# Antibody substitutions against a cyanobacterial thioredoxin

The surface this antibody Fv covers lies on a thioredoxin from an unclassified member of the Cyanobacteriota. It takes in a short helix near the N terminus, the loops on either side and part of another helix, mixing hydrophobic side chains with acidic ones. Every structure and binding effect described here is inferred by computation, not observed in an experiment.

Target sequence: MSQVIHVDESNFPSVVVESDIPVVLDFYAPWCGPCRRLAPELDKLAVEFAGSVKIVKVNVDENSKLADAYQVRGLPTILFMKDGEVVDQHAGLLSLAQLRSYVLRLQ

Starting Fv: VH: QVQLVQSGSEVKKPGASVTVSCKASGYTFTDVLSHWVRQAPGQGLEWIGWIIISIGLTNYGQKFEDRVSMTRETSISTAYMELRSLRSDDTAVYYCLTTGFSSGKLFAYWGQGTLVTVSS VL: DIQMTQSPSTLSASVGDRVTITCRASQTVYNYLAWYQQKPGKAPNILIYKASNLYNGVPARFSGGGSGTEFTLTISGLQPDDFATYYCQQLYIAPFTFGQGTKVEIK

Computed backbone of the complex, before any changes:
């Protein structure tokens, strides 16, 4: 069972904006090849940082207003968030090592 | 000291619109979620919708979706709720509720409330 | 919509009593549950967030418990200032519905 959390507009405020721990937010689509390659790395990250970081995914096909509001231009787009604020972001695939580096800077 | 100050009470006729404002001070306005909640006389609390202040994204309860608009003006730290096509059962006290996190801890503040009375 | 049901609707108690208010959700809201206190003619005040976290400045006699679909607010050693109406609210999925309220009255 993946510890990665799937959100839409209805639970985005509580899960992401008002999170009491940092959030890694992945904007993806099921048809996106690099997004599918990223998914297992996010699963590993979620286990590794359980309790200290939330790993969250938003399907852009179902949440276009949310993707637009964060100015998502390509997939995957990964936002690194703390206290409801975007601290860092990356467009495109990241390795687990790169993901760890971003997460540690959130702490 | 954190304050949310709402606009004054309003008396409206059915079919009119009302806009309630909620001015914030004492915190960073752009890092917050603003909710609107109402309470009819002698009744419980009813959630209307939210706005994410930083990005302007809104979500409304289905009951209100066709009649409500929530906006903000960050330069004056003010959130707004407009309710259109007013009916007598919209008579209520309308509250803004602002929530956010700072250093991992929640802050949650309510405005003082704005009575909107809808009568012919 | 997630229905929130509080019990009891009204509770008579004396200063010094231990009182417990129950809130039941129609489906899981995990720990996304807040408790509020409201006095006549006043805006509500938050007491508890994320089911069990005491809001800063709220007296330690207030405590929250539960998760999933069953939640409690407990006041240990009721004080004169505690005679009020109490509401739970789920904050998991919009619409962020409230319970119908519990009025705590002096016996």

Antibody residues carry H: for the heavy chain or L: for the light chain, and target residues have no prefix. Numbering runs sequentially along each chain. Each candidate is built on, and compared with, the best design so far, called the baseline.

1. Does pairing H:T99E with H:F101E raise, lower or preserve predicted binding? In CDR-H3, H:T99 hydrogen-bonds to E18, and H:F101 rests against E18 and D20. The pair lowers it sharply, and the candidate cannot be placed reliably on the target. Repulsion between the new carboxylates and this acidic patch is a likely cause, though the blame cannot be divided between the substitutions.

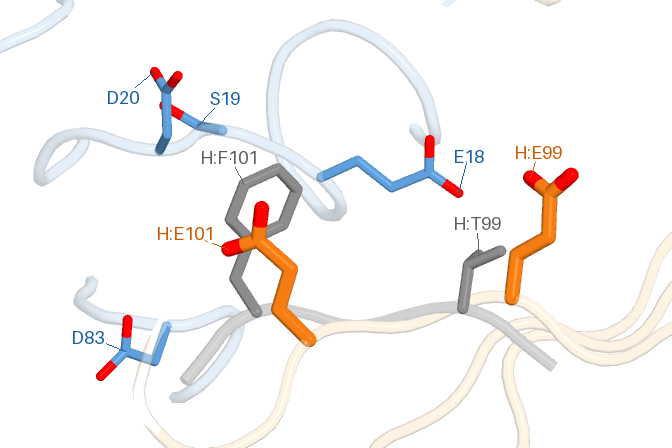
H:T99E and H:F101E near E18, S19, D20 and D83, with old side chains in gray, new ones in orange and target residues in blue. The close-ups each come from a single predicted structure, whose polar contacts are dashed; the discussion ignores those that don't recur across predictions.

2. What is the outcome of H:F101Y, which adds a hydroxyl to the ring lying against E18 and D20? Predicted binding is essentially unchanged. Tyrosine keeps the same partners, and H:D31 picks up a contact with G84. The hydroxyl seems to find nothing useful to do, so the starting design remains the baseline.

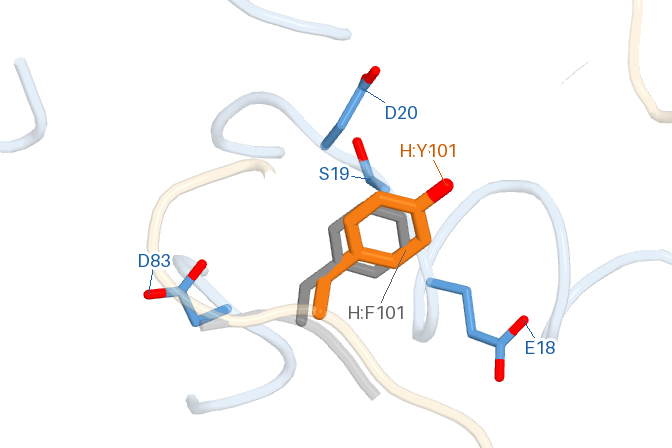
H:F101Y with E18, S19, D20 and D83.

3. What happens if we go with H:L33R? This CDR-H1 leucine sits against P13 and E18 on the short helix. Predicted binding gets much weaker, and no dependable pose emerges. Arginine might seem a natural partner for E18, but it is probably too large for a spot that also calls for nonpolar contact with proline.

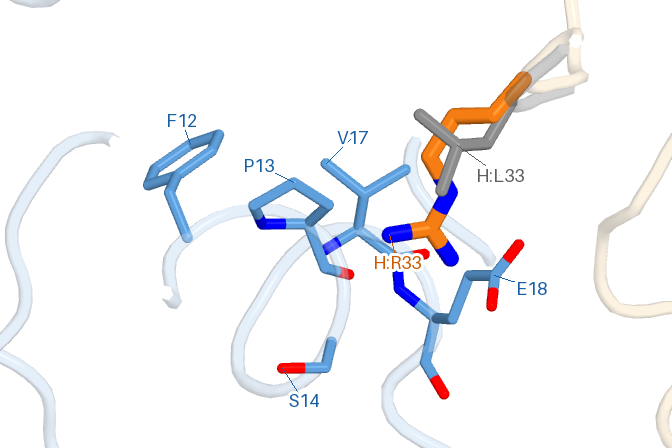
H:L33R laid onto the earlier design's pose, with F12, P13, S14, V17 and E18.

4. What are L:Y32W and L:Y92I likely to do together? L:Y32, in CDR-L1, touches S14 and hydrogen-bonds to K54, while L:Y92, in CDR-L3, makes a backbone hydrogen bond to S14. They are predicted to diminish binding, and the candidate's position on the target is uncertain. Losing the tyrosine hydroxyl that could reach K54 may matter, as may reshaping the light chain around S14. Neither substitution is carried forward.

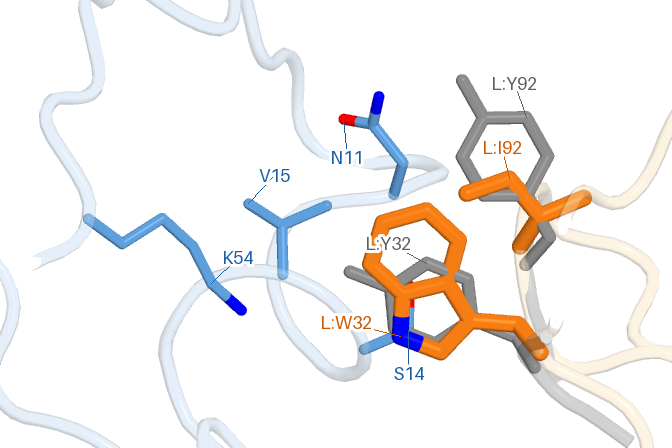
L:Y32W and L:Y92I with N11, S14, V15 and K54.

5. Does a candidate with H:F101T and L:I93V show enhanced affinity over the baseline? H:F101 lies against E18 and D20, and L:I93 only grazes S10 and N11. Yes, predicted affinity is enhanced, and both substitutions join the baseline. H:T101 keeps the E18 contact and hydrogen-bonds to D83, as the backbones of H:S103 and H:G104 now do too. L:V93 settles against N11, while H:I52 loses touch with V17. Removing the ring may let CDR-H3 approach D83, but either substitution could account for the gain.

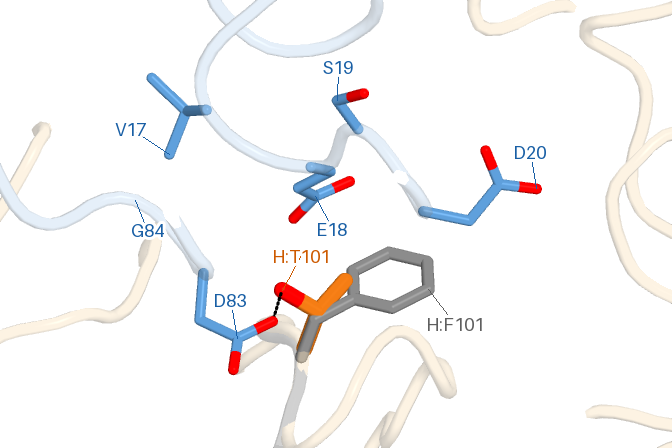
H:F101T with V17, E18, S19, D20, D83 and G84.

6. Does L:Y92F raise, lower or preserve binding? In the current baseline, this tyrosine just brushes S10, N11 and S14. The substitution is predicted to preserve it. Phenylalanine makes a backbone hydrogen bond to S14, as tyrosine does in the starting design, so the hydroxyl appears dispensable. The baseline stays as it is.

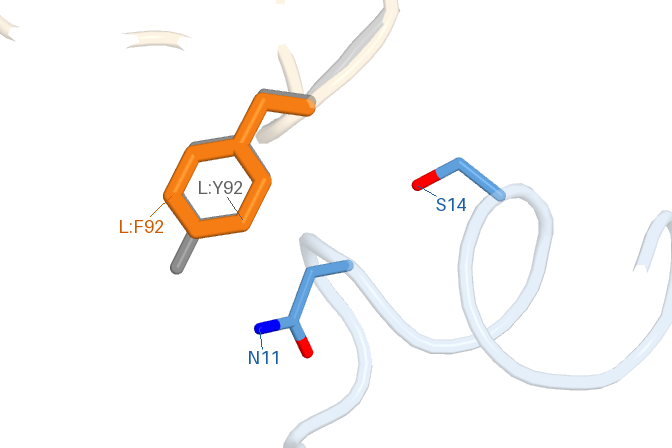
L:Y92F with N11 and S14.

7. How does binding respond to H:V32G with H:T101I? H:V32 has no consistent target contact, while H:T101 touches E18 and hydrogen-bonds to D83. Predicted binding improves, and both are kept. H:I101 gives up the side-chain hydrogen bond but fits against E18, S19 and D83, suggesting that shape may count for more than polarity here. H:G32 makes no steady contact either, although it could contribute by letting CDR-H1 relax.

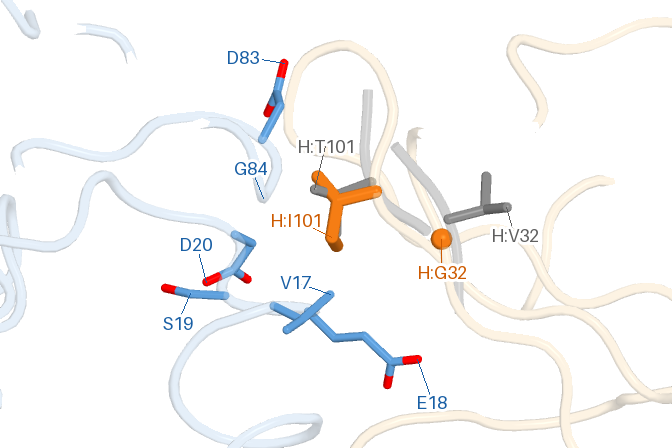
H:T101I and H:V32G with V17, E18, S19, D20, D83 and G84.

8. What happens with H:L57Y and L:A94G? H:L57, in CDR-H2, leans on K65 and L66, and L:A94 nestles against S10 with a hydrogen bond between their backbones. Predicted binding gets far weaker, so the pair is dropped. Yet H:Y57 keeps its partners, reaches A69 and hydrogen-bonds to E9, and L:F96 regains its starting contact with P13. L:G94 retains the backbone bond but loses the packing. The contacts hardly explain so large a fall, though glycine may loosen CDR-L3 or tyrosine may crowd its site.

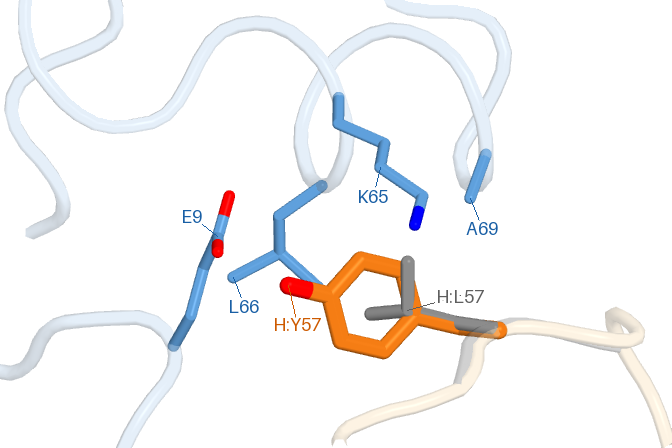
H:L57Y with E9, K65, L66 and A69.

9. What is H:I101R plus L:Y32S likely to do? The isoleucine covers E18, S19 and D83, and the tyrosine rests on S14. The pair is expected to diminish binding and is not kept. H:R101 forms a salt bridge with D20 but abandons isoleucine's partners, and L:S32 scarcely reaches S14. L:K50 and L:F96 gain contacts, while H:L33 loses E18, and the backbone bonds from H:S103 to D83 and L:L91 to S14 disappear. An exposed salt bridge is probably poor payment for those losses.

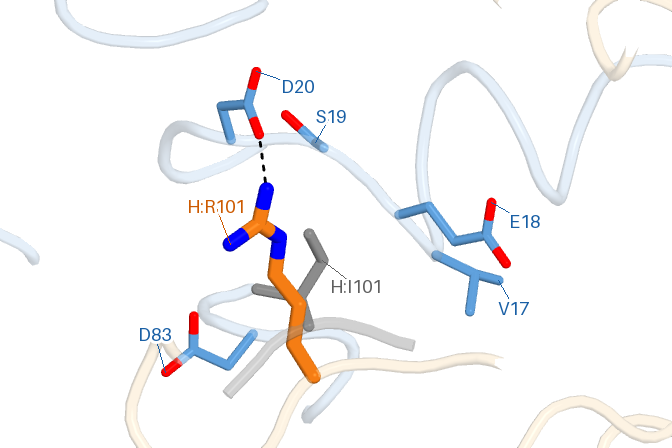
H:I101R with V17, E18, S19, D20 and D83.

10. Does H:S103R, at a serine whose backbone hydrogen-bonds to D83, enhance affinity? No, predicted affinity is comparable, and serine stays. The backbone bond survives, but arginine forms no salt bridge, and H:L33 loses contact with E18. Placing a positive charge near an aspartate does not ensure that they pair.

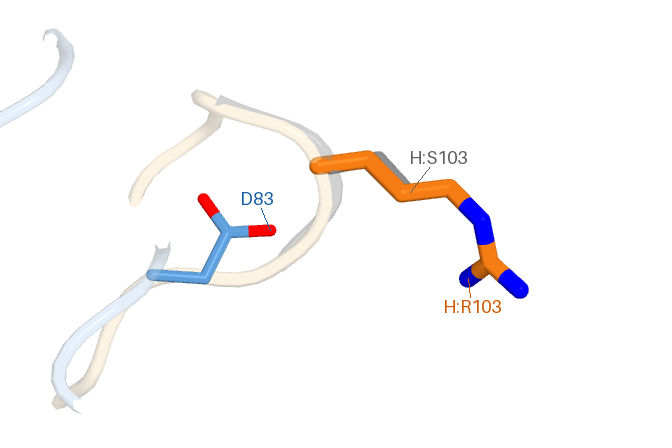
H:S103R with D83.

11. Does H:S103G, which strips the side chain from that same D83 partner, raise, lower or preserve binding? It preserves it in the prediction, leaving the baseline unchanged. Glycine makes the same backbone bond, and L:F96 touches P13. This position seems to work through its main chain.

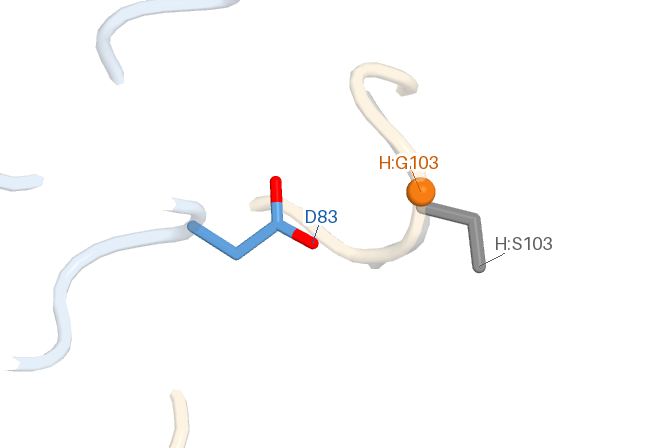
H:S103G with D83.

12. What is the outcome of H:D31S? This CDR-H1 aspartate sits close to E85, another negative charge. Predicted binding improves, and the candidate becomes the baseline. H:S31 makes only glancing contact with V17, D83, G84 and E85, so the benefit most likely comes from relieving repulsion.

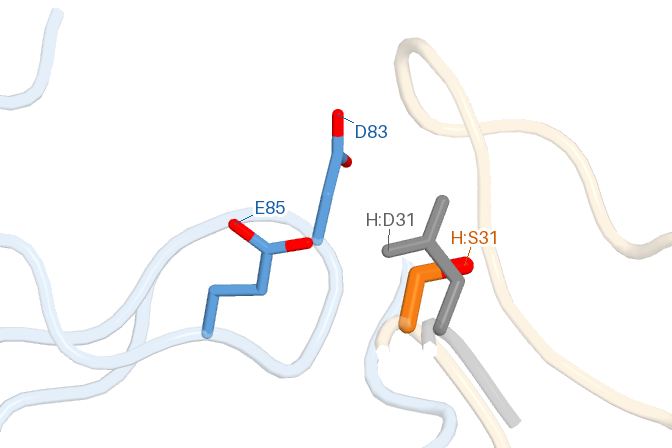
H:D31S with D83 and E85.

13. What happens if we try H:S103R on this new baseline, where the serine backbone still bonds to D83? Nothing really, as predicted binding is roughly unchanged. Arginine again offers only the backbone bond, which supports the idea that this side chain matters little. Serine stays.

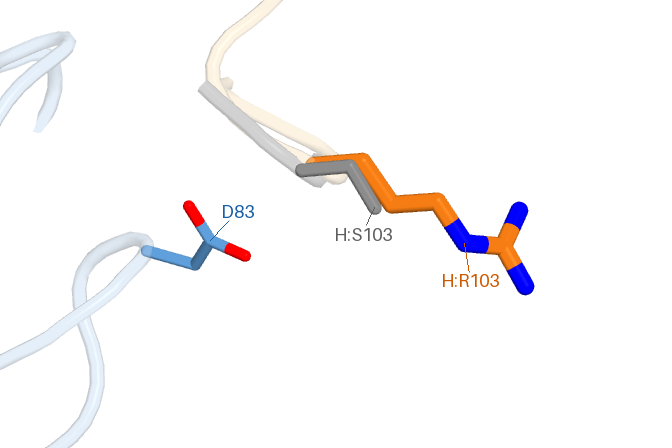
H:S103R with D83.

14. What is H:S102G likely to do, given that this CDR-H3 serine only skims D83? Likely nothing, according to the prediction. Glycine is just as marginal a contact, and H:L57 adds a touch on A69 without evident benefit. The substitution is not adopted.

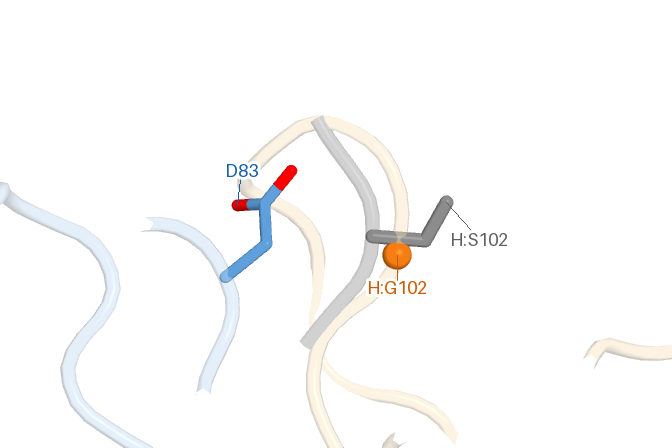
H:S102G with D83.

15. Does H:L33F enhance affinity? The leucine now lies against P13, V17 and E18. No, predicted affinity is greatly diminished, and leucine stays. Phenylalanine touches the same residues, so the contacts alone give no explanation. Since arginine also fares badly here, the site may have little room for anything larger than leucine.

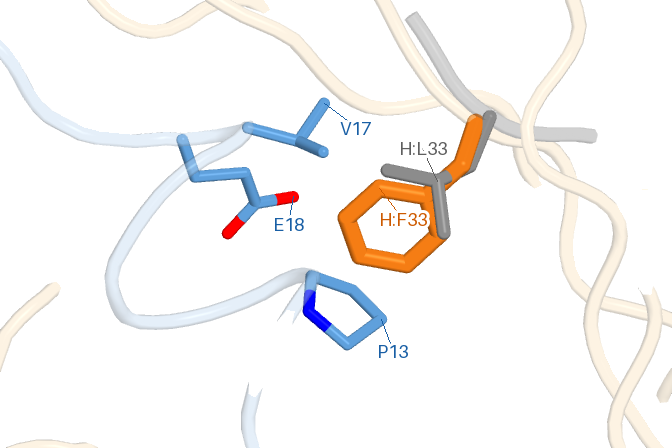
H:L33F with P13, V17 and E18.

16. Does H:I101L raise, lower or preserve binding? Isoleucine spans E18, S19, D20 and D83 in this baseline. The swap lowers predicted binding and is set aside. Leucine keeps only E18 and D83, and the H:S103 backbone bond to D83 is lost. These side chains are isomers, which points to shape: branching at the β-carbon, shared by isoleucine and threonine, may help seat the loop.

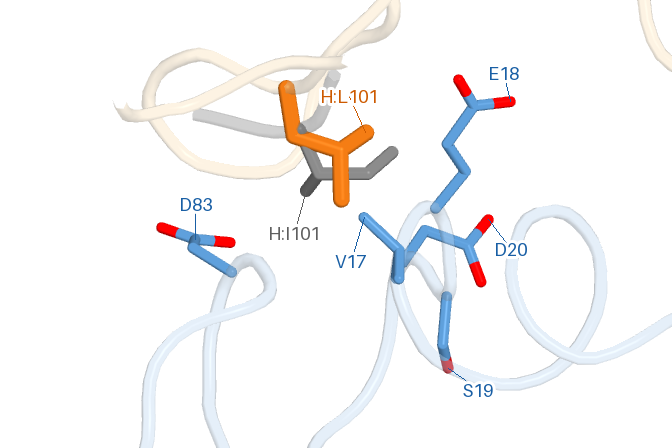
H:I101L with V17, E18, S19, D20 and D83.

17. How does binding respond to L:F96N, which replaces a CDR-L3 ring resting on P13? Predicted binding improves, and the substitution is kept. L:N96 has no lasting target contact, but H:I52 now reaches P13. Removing the ring may let the helix settle toward the heavy chain, though the contacts offer only thin support for that reading.

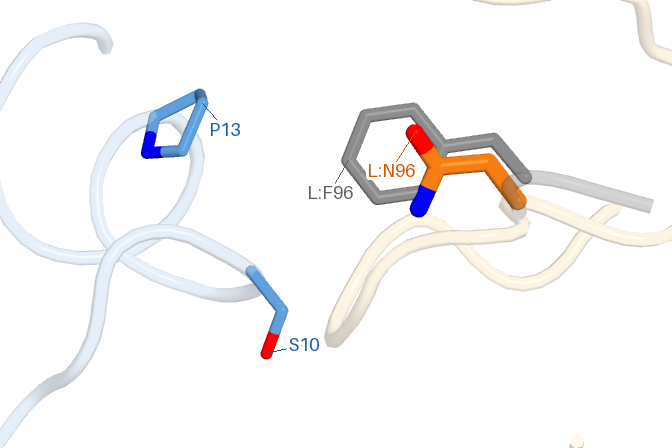
L:F96N with S10 and P13.

That last candidate is the best overall. It differs from the start by H:D31S, H:V32G, H:F101I, L:I93V and L:F96N, and it is predicted to bind far better, with a confidently modelled interface.

Final Fv: VH: QVQLVQSGSEVKKPGASVTVSCKASGYTFTSGLSHWVRQAPGQGLEWIGWIIISIGLTNYGQKFEDRVSMTRETSISTAYMELRSLRSDDTAVYYCLTTGISSGKLFAYWGQGTLVTVSS VL: DIQMTQSPSTLSASVGDRVTITCRASQTVYNYLAWYQQKPGKAPNILIYKASNLYNGVPARFSGGGSGTEFTLTISGLQPDDFATYYCQQLYVAPNTFGQGTKVEIK

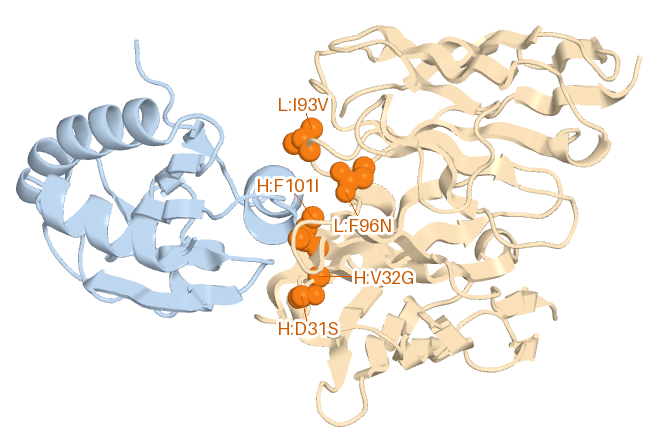
The final complex, with the target in pale blue, the binder in pale orange and side chains that differ from the start as orange spheres.

So what does this target want? The predictions favor hydrophobic cover for the short helix, with H:L33, H:W50 and H:I52 gathered around P13, and H:I52 extending to F12 and V17. H:I55 covers A69 and Y70, and H:L57 covers K65 and L66. Leucine is the preferred choice at H:33, while the ring at L:96 is better replaced by asparagine.

Along the acidic loops, they favor a compact, β-branched residue at H:101, with isoleucine in the best design, and a small neutral one at H:31. H:T99 supplies a hydrogen bond to E18 and L:K50 a salt bridge to D20. Backbone does much of the rest: H:S103 and H:G104 bond to D83, L:L91 and L:Y92 to S14, and L:A94 to S10. L:Y32 and L:V93 add packing against S14 and N11.

The predictions argue against acidic side chains near E18, D20 or E85, and against extra bulk at H:33. Arginine added near the acidic residues brings no predicted gain in any candidate, and L:Y32, H:L57 and L:A94 are safest left alone, although each is changed only as part of a pair.